# Shaping a nanobody against a PemK/MazF family toxin

The target is a type II toxin-antitoxin system PemK/MazF family toxin from Oceanobacillus.

Target sequence: MQPGYIYKLEFPYEDGQGSKNRPVLILVLSEDKGKALGLKITGTSRSNRIEIKNSPNSGLNKVSHVQFDRYAFFDNISKTPLGKLSADDMKEIVKHFSAYHDV

Starting nanobody, numbered sequentially like the target: EVQLQASGGGLVQAGGSLRLSCAASGRTSRIAAVAWFRQAPGKEREFVTAIRWSGGGTSYTDSVKGRFTISRDNAKNTVYLEMNSLKPEDTAVYYCATSTLRFVSDLDLEWLYIYWGQGTQVTVSS

A model of the two together, with the target as the first chain:
């Protein structure tokens, strides 16, 4: 998997009880590339979500939002992406993610 | 917030050398990596080099390997770029930038860097 790309992955529910297969943005890979940090993508606008505005190659078929206040780690596997975000959308997401998590 | 001040640019003949400085201030404890990017007139901004704040791991774009060296002075919260064997194609505005994301494998991603200094002009004449 690659940074800035979207994959269908099992994203855990907030209560830790199960997961849902959904679009997940890979933000970064760990230094050893063994793990990937992912943010869920959803159609609903809320606080702590950034609308994807400038990404014609995202592979998403509707107005979608990246939720930056939660993340999950995934094993880095070889997988075909749905698409990718533009650098402009990635800059906004990283800015808000970094401010929220201090990471 | 992190504030960055880039300096040390100038005019130099081909084959010459320059040393750029990037001084960091403010919330410097948040810095995870510092990078240099450059932008020539009419071109997109490109990655040059980066250094991890802890551990000192470095990355270089291929066109500067063996000519440029990035280093860090912990006491001054300053990053240096030593540029040797300069070529006319190295002519650009050089920007330093910081990332706050730790444990990242790819340091050359422009969108990783959220705090940017003002550029310093480097001009290499033939």

Every structure and binding effect described here is predicted by computation, not measured.

## CDR3 beside the target's Val28 to Lys33

We begin with Ser105Asp, in the binder's CDR3. The serine makes a backbone hydrogen bond with the target's Leu29 and rests against Leu29, Glu31 and Lys33. By the model, this variant is far less likely to bind, so the starting design remains the running best. No reliable bound arrangement emerges, but a plausible cause is repulsion between the new carboxylate and the target's Glu31.

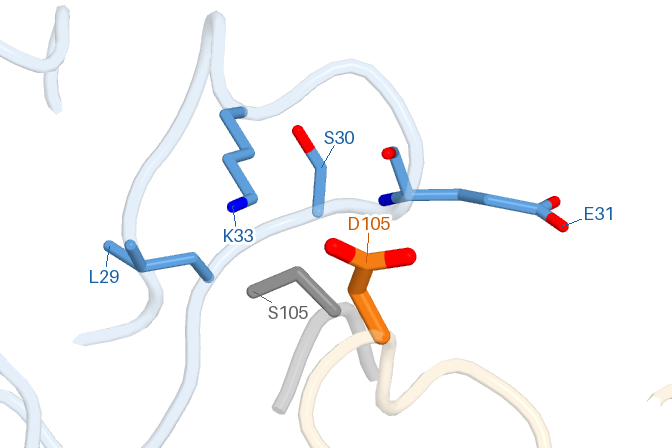
Ser105Asp, with the old side chain in gray, the new one in orange, and the target's Leu29, Ser30, Glu31 and Lys33 in blue. Only one of the repeated predictions is pictured each time, with dashes for its possible hydrogen bonds; the discussion ignores those that don't recur across predictions.

Next comes Leu112Phe, at a leucine that only grazes the target's Val28 and Val94. The mutation is predicted to impair binding, and we leave it behind. The phenylalanine does settle against Val28, so the contacts don't explain the loss.

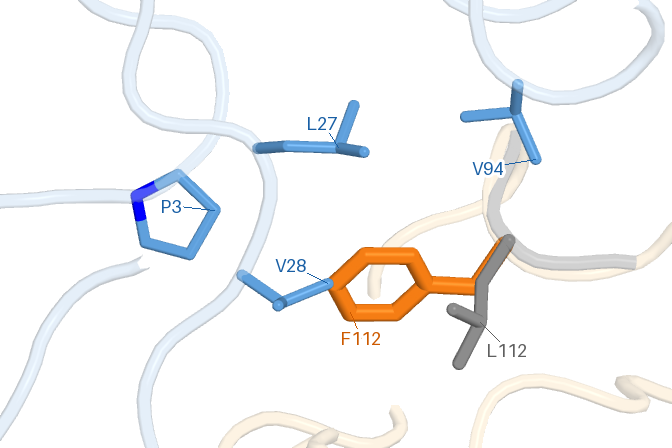
Leu112Phe near the target's Val28 and Val94.

Ser105Tyr returns us to the serine lying along the target's Leu29, Glu31 and Lys33. Predicted binding is essentially unchanged, and the serine stays. Tyrosine keeps the same neighbors and the same backbone bond, which suggests that the site has room for a large side chain but gains little from size alone.

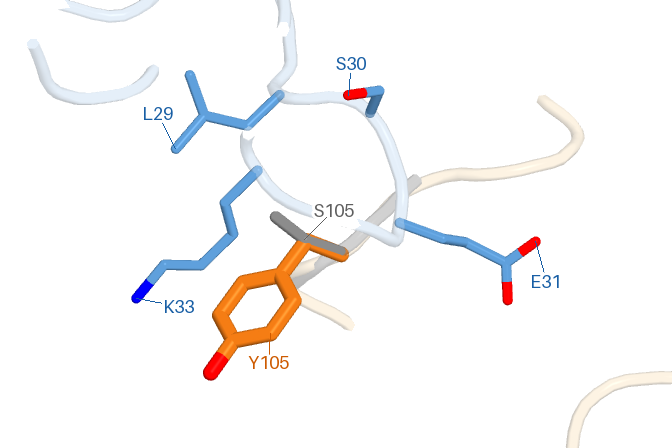
Ser105Tyr beside the target's Leu29, Glu31 and Lys33.

## The surface around the target's Pro3 and Val94

Lys is the next residue tried: Leu109Lys replaces a binder leucine that leans on the target's Pro3. This variant is a poorer predicted binder and is dropped. The lysine finds no lasting partner, and although the binder's Arg30 gains a hydrogen bond to the backbone of the target's Val103, its Ile114 leaves the target's Val94 and Lys95. A flexible, charged side chain is probably a poor cover for a proline ring.

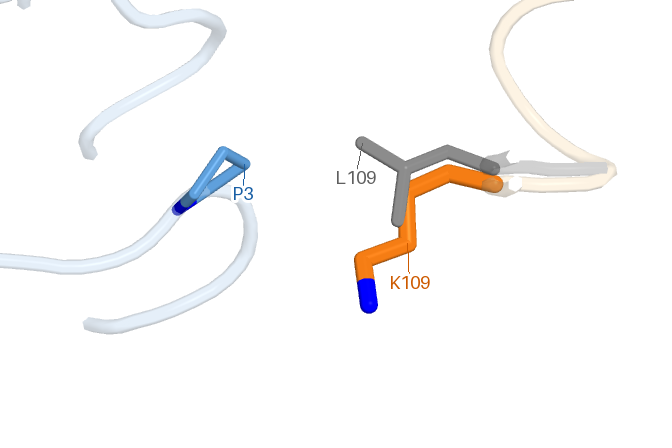
Leu109Lys next to the target's Pro3.

Now consider Trp111Tyr. The binder's tryptophan spreads across the target's Pro3 and the helical residues Ala87, Met90, Lys91 and Val94. The change is predicted to stabilize the complex, and this variant becomes the running best.

Tyrosine keeps Met90, Lys91 and Val94 and adds a hydrogen bond to the backbone of the target's Leu27. Elsewhere, the binder's Arg102 now forms a salt bridge with the target's Asp102 and touches its Val103. The likely lesson is that a smaller ring with a well-placed polar tip can be worth more than broad coverage.

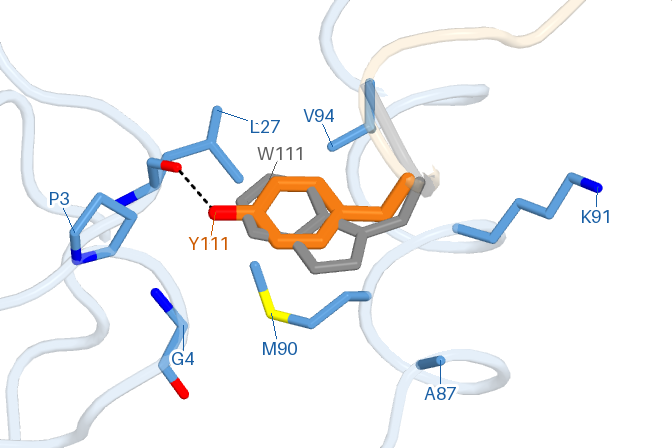
Trp111Tyr among the target's Pro3, Leu27, Ala87, Met90, Lys91 and Val94.

## The target's tail and the neighboring strands

With Tyr111 in place, we try Arg102Leu. Besides its salt bridge to the target's Asp102, this arginine lies against the target's Val103 and bonds to it backbone to backbone. The model makes the variant less likely to bind, so arginine is retained. Leucine holds no consistent contact with the target. The binder's Arg27, Arg30 and Thr100 pick up interactions with the tail, but these apparently cannot replace a positive charge at position 102.

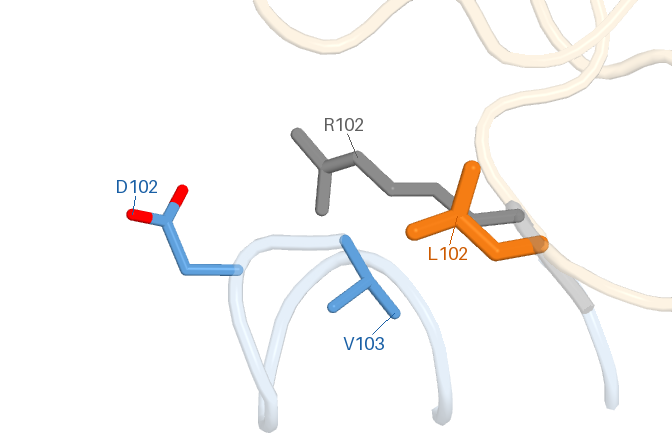
Arg102Leu by the target's Asp102 and Val103.

One residue earlier, Leu101Glu changes a binder leucine that nestles against the target's Phe97 and Ser98. It is predicted to destabilize the complex severely and is discarded. The model cannot place this binder with confidence. Presumably, burying a carboxylate in largely nonpolar surroundings costs too much.

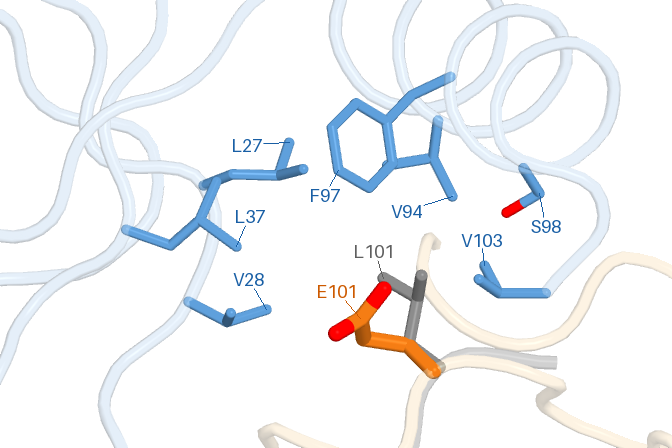
Leu101Glu near the target's Val94, Phe97, Ser98 and Val103.

In Asp106Trp, the binder residue being replaced forms a salt bridge with the target's Lys33. The result is a much poorer predicted binder, and the running best stands. With no trustworthy pose to inspect, we can only speculate: the lost charge pair may matter, or the bulky ring may disturb the shape of the loop.

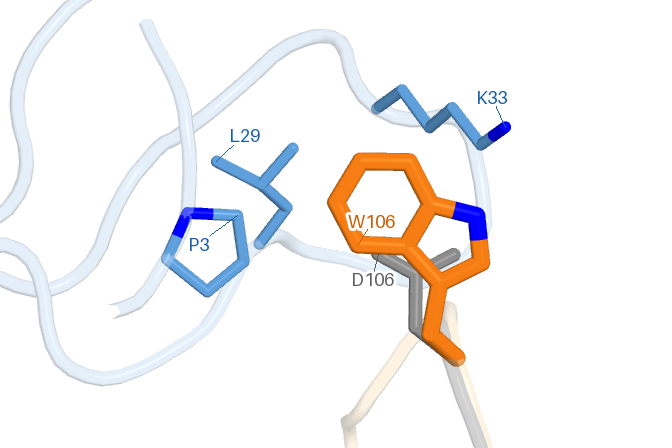
Asp106Trp with the target's Pro3, Leu29 and Lys33.

Ser105Lys revisits the serine that bonds to the backbone of the target's Leu29 and touches Glu31 and Lys33. This mutation is predicted to improve binding, and it joins Tyr111 in the running best.

Lysine preserves the backbone bond and the contacts with Leu29 and Glu31, while the binder's Phe103 gains a backbone bond to Glu31. The binder's Arg102 also draws against the target's Asp102, though its Arg52 loses close packing with Glu31. The lysine shows no salt bridge, but general attraction to Glu31 would fit the series, with aspartate disfavored, tyrosine neutral and lysine favored. Notice, too, that the binder's Asp106 gives up its bridge to Lys33, so that pair seems dispensable.

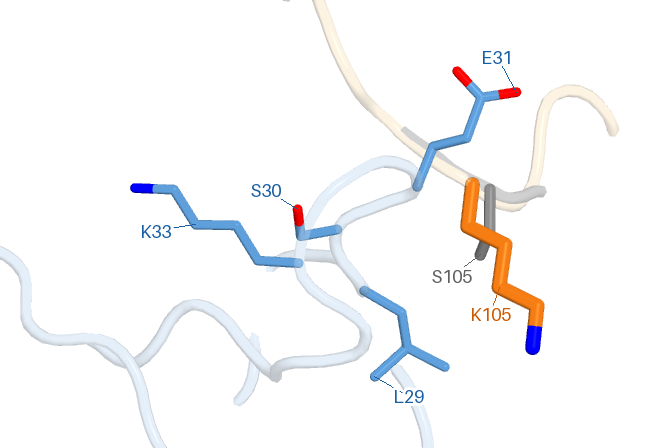
Ser105Lys alongside the target's Leu29, Glu31 and Lys33.

From this running best, Leu101Phe puts a ring where the binder's leucine meets the target's Phe97 and Ser98. Binding is predicted to be impaired, so we keep leucine. Phenylalanine touches Val94 and Phe97 instead. The binder's Arg27, Arg30 and Arg52 gain contacts, but its Arg30 loses a hydrogen bond to the backbone of Ser98, and its Arg102 loses packing and a hydrogen bond with the target's Asp102. The larger side chain may be shifting how the tail sits.

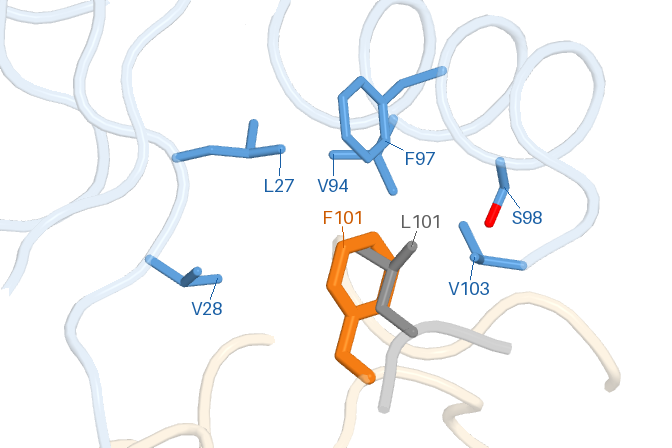
Leu101Phe against the target's Val94, Phe97 and Ser98.

Then there is Phe103Met. The binder's phenylalanine fits among the target's Ser30, Leu37, Phe73 and Val103, with its backbone bonded to Glu31. By the model, the variant is about as likely to bind, and it is not adopted. Methionine keeps all these contacts and adds a backbone bond to the target's Val103, while the binder's Tyr111 loses a hydrogen bond it has been making to the target's Gly4. This pocket seems to need nonpolar bulk, aromatic or not.

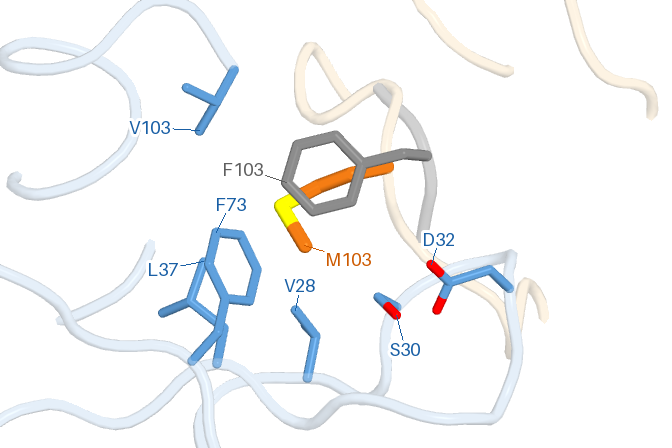
Phe103Met among the target's Ser30, Leu37, Phe73 and Val103.

## Between the target's helix, strands and tail

Tyr111Leu alters the binder tyrosine that bonds to the backbones of the target's Gly4 and Leu27 and lies on Met90, Lys91 and Val94. The predicted destabilization of the complex is large, and tyrosine stays. Leucine merely brushes Leu27, Val28, Met90 and Val94. It probably lacks the reach to fill the site, and its side chain cannot form hydrogen bonds.

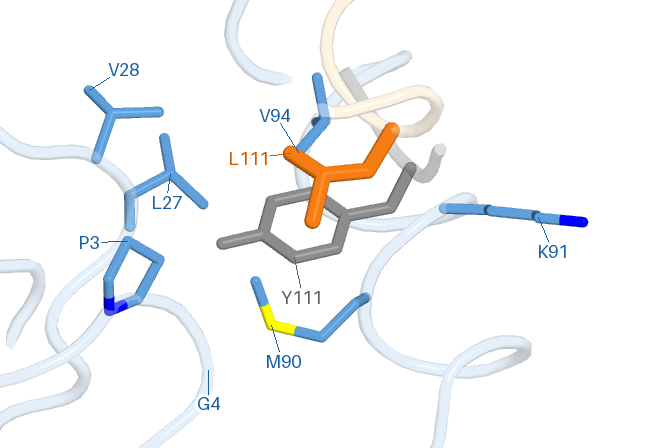
Tyr111Leu with the target's Gly4, Leu27, Val28, Met90, Lys91 and Val94.

With Arg102Ile, we return to the arginine that grips the target's Asp102 and Val103 through charge, packing and hydrogen bonds. This variant is far less likely to bind, by the model, and goes no further. Isoleucine only skims the target's Glu31, and the binder's neighboring Phe103 comes away from the target's Ser30, Phe73 and Val103. As with leucine, the charge is gone, and branching close to the backbone may also distort the loop.

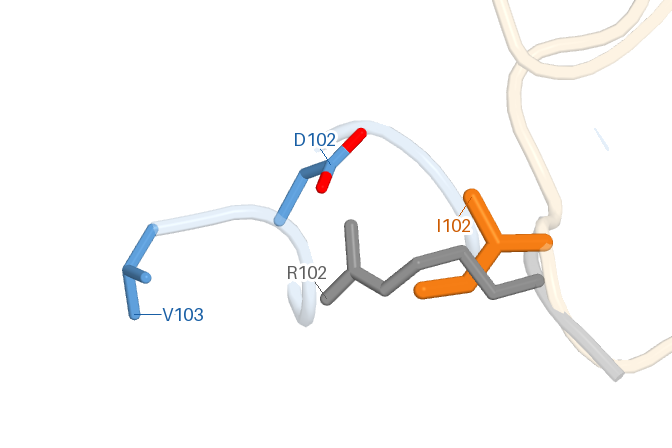
Arg102Ile near the target's Asp102 and Val103.

Leu101Tyr again replaces the leucine resting on the target's Phe97 and Ser98. We get a poorer predicted binder and keep the running best. Tyrosine reaches the target's Val94, Phe97 and Val103 and hydrogen-bonds to Ser98, and new contacts appear elsewhere. Yet the binder's Arg30 and Arg102 suffer the same losses as with phenylalanine. That repetition suggests a ring here gains its contacts at its neighbors' expense.

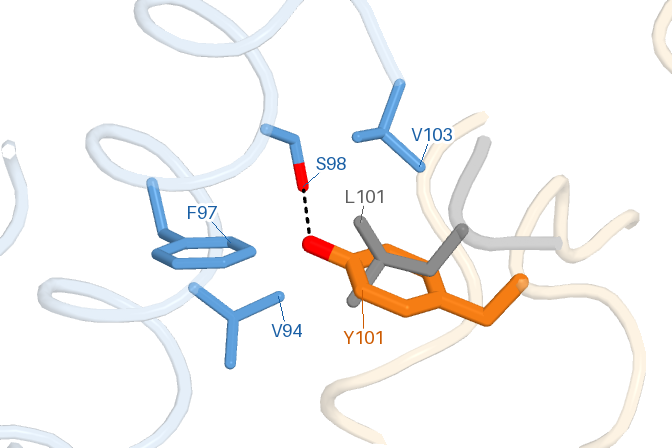
Leu101Tyr beside the target's Val94, Phe97, Ser98 and Val103.

At the leucine covering the target's Pro3, the next mutation is Leu109Tyr. It is predicted to impair binding and is set aside. The ring still meets Pro3, but the binder's Arg102 loses packing with the target's Asp102, its Phe103 leaves Phe73, and its Tyr111 loses the bond to Gly4. Taken with the lysine variant, this suggests that a compact nonpolar residue seats the loop best.

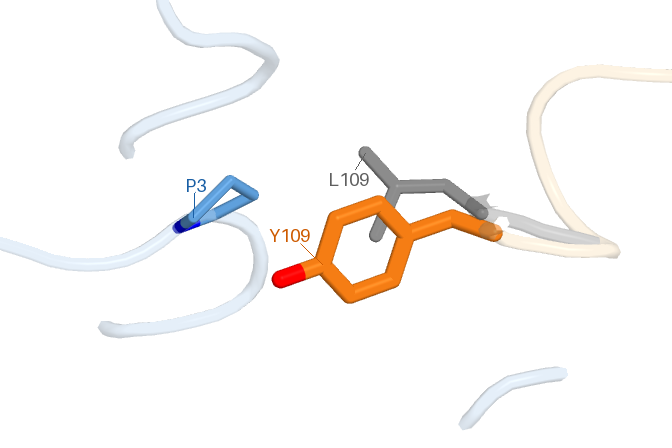
Leu109Tyr at the target's Pro3.

Val104Ser changes the binder valine that sits against the target's Val28. The complex is predicted to be destabilized, so valine remains. Serine still touches Val28, but the binder's Leu101 slips off Ser98 and its Arg102 loosens its hold on the target's Asp102, which the binder's Arg30 now lies against. Valine probably matches this nonpolar spot better and steadies the adjoining residues.

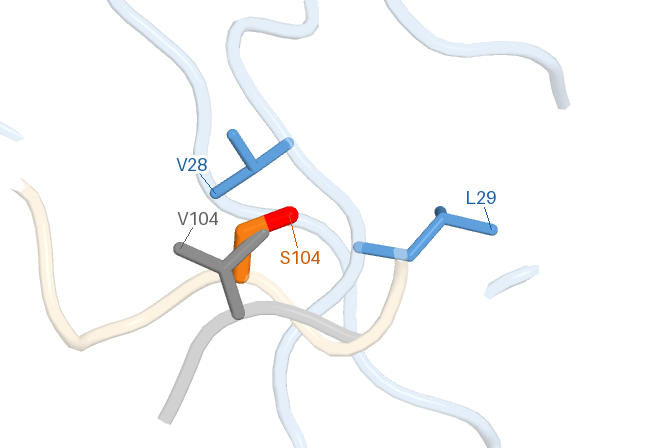
Val104Ser by the target's Val28 and Leu29.

Tyr111Ile takes us back to the tyrosine linking the target's Gly4 and Leu27 with Met90, Lys91 and Val94. This is a far poorer predicted binder, and it is not kept. Isoleucine retains only Met90 and Val94, while the binder's Phe103 trades the target's Phe73 for Val28. Together with tryptophan and leucine, it points to a site that prefers an aromatic ring, ideally one with a hydroxyl.

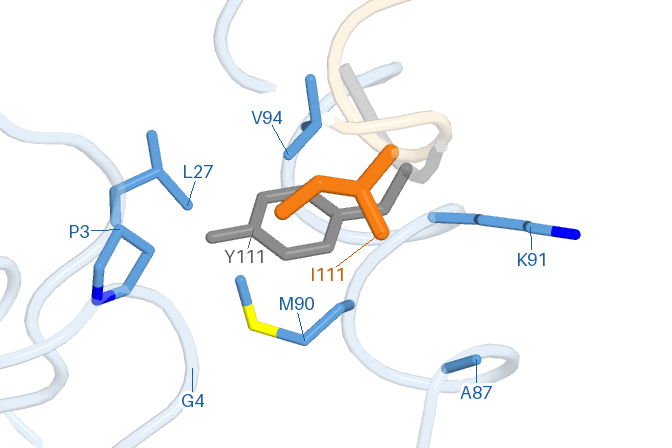
Tyr111Ile among the target's Gly4, Leu27, Met90, Lys91 and Val94.

## The interface as a whole

The best design overall carries Trp111Tyr and Ser105Lys. It is a far better predicted binder than the starting nanobody, and its interface is modelled with confidence.

Final sequence: EVQLQASGGGLVQAGGSLRLSCAASGRTSRIAAVAWFRQAPGKEREFVTAIRWSGGGTSYTDSVKGRFTISRDNAKNTVYLEMNSLKPEDTAVYYCATSTLRFVKDLDLEYLYIYWGQGTQVTVSS

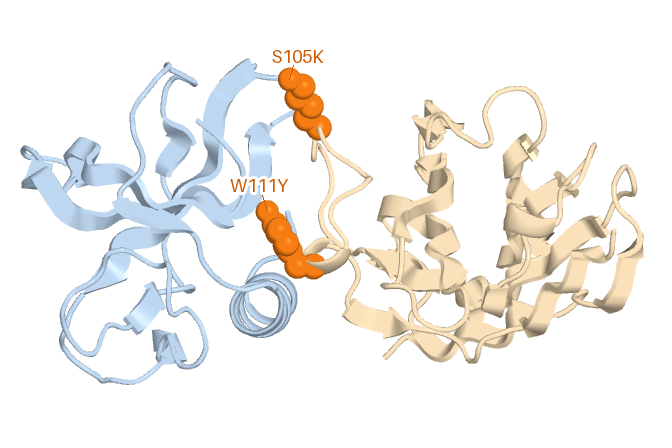
The whole final complex, with the target in pale blue, the binder in pale orange, and the side chains that differ from the start as orange spheres.

So what does this target want? The predictions favor an interface carried by CDR3. Binder position 111 calls for tyrosine, lying on the target's helix and bonding to the backbones of Gly4 and Leu27. Position 102 calls for arginine, facing the target's Asp102, and position 105 does best with lysine beside the target's Glu31. Between and around them, the model prefers nonpolar side chains of the right size: leucine at 101, 109 and 112, valine at 104, and phenylalanine or methionine at 103. The binder's Arg30, Arg52 and Glu110 add salt bridges to the target's Asp102, Glu31 and Lys91, respectively, though none is tested by mutation.

The predictions argue most strongly against acids at binder positions 101 and 105, tryptophan at 106, and leucine or isoleucine at 102 and 111. They also discourage rings at 101, 109 and 112, lysine at 109 and serine at 104. Above all, they favor side chains that fit their own site while leaving the rest of the loop's contacts in place.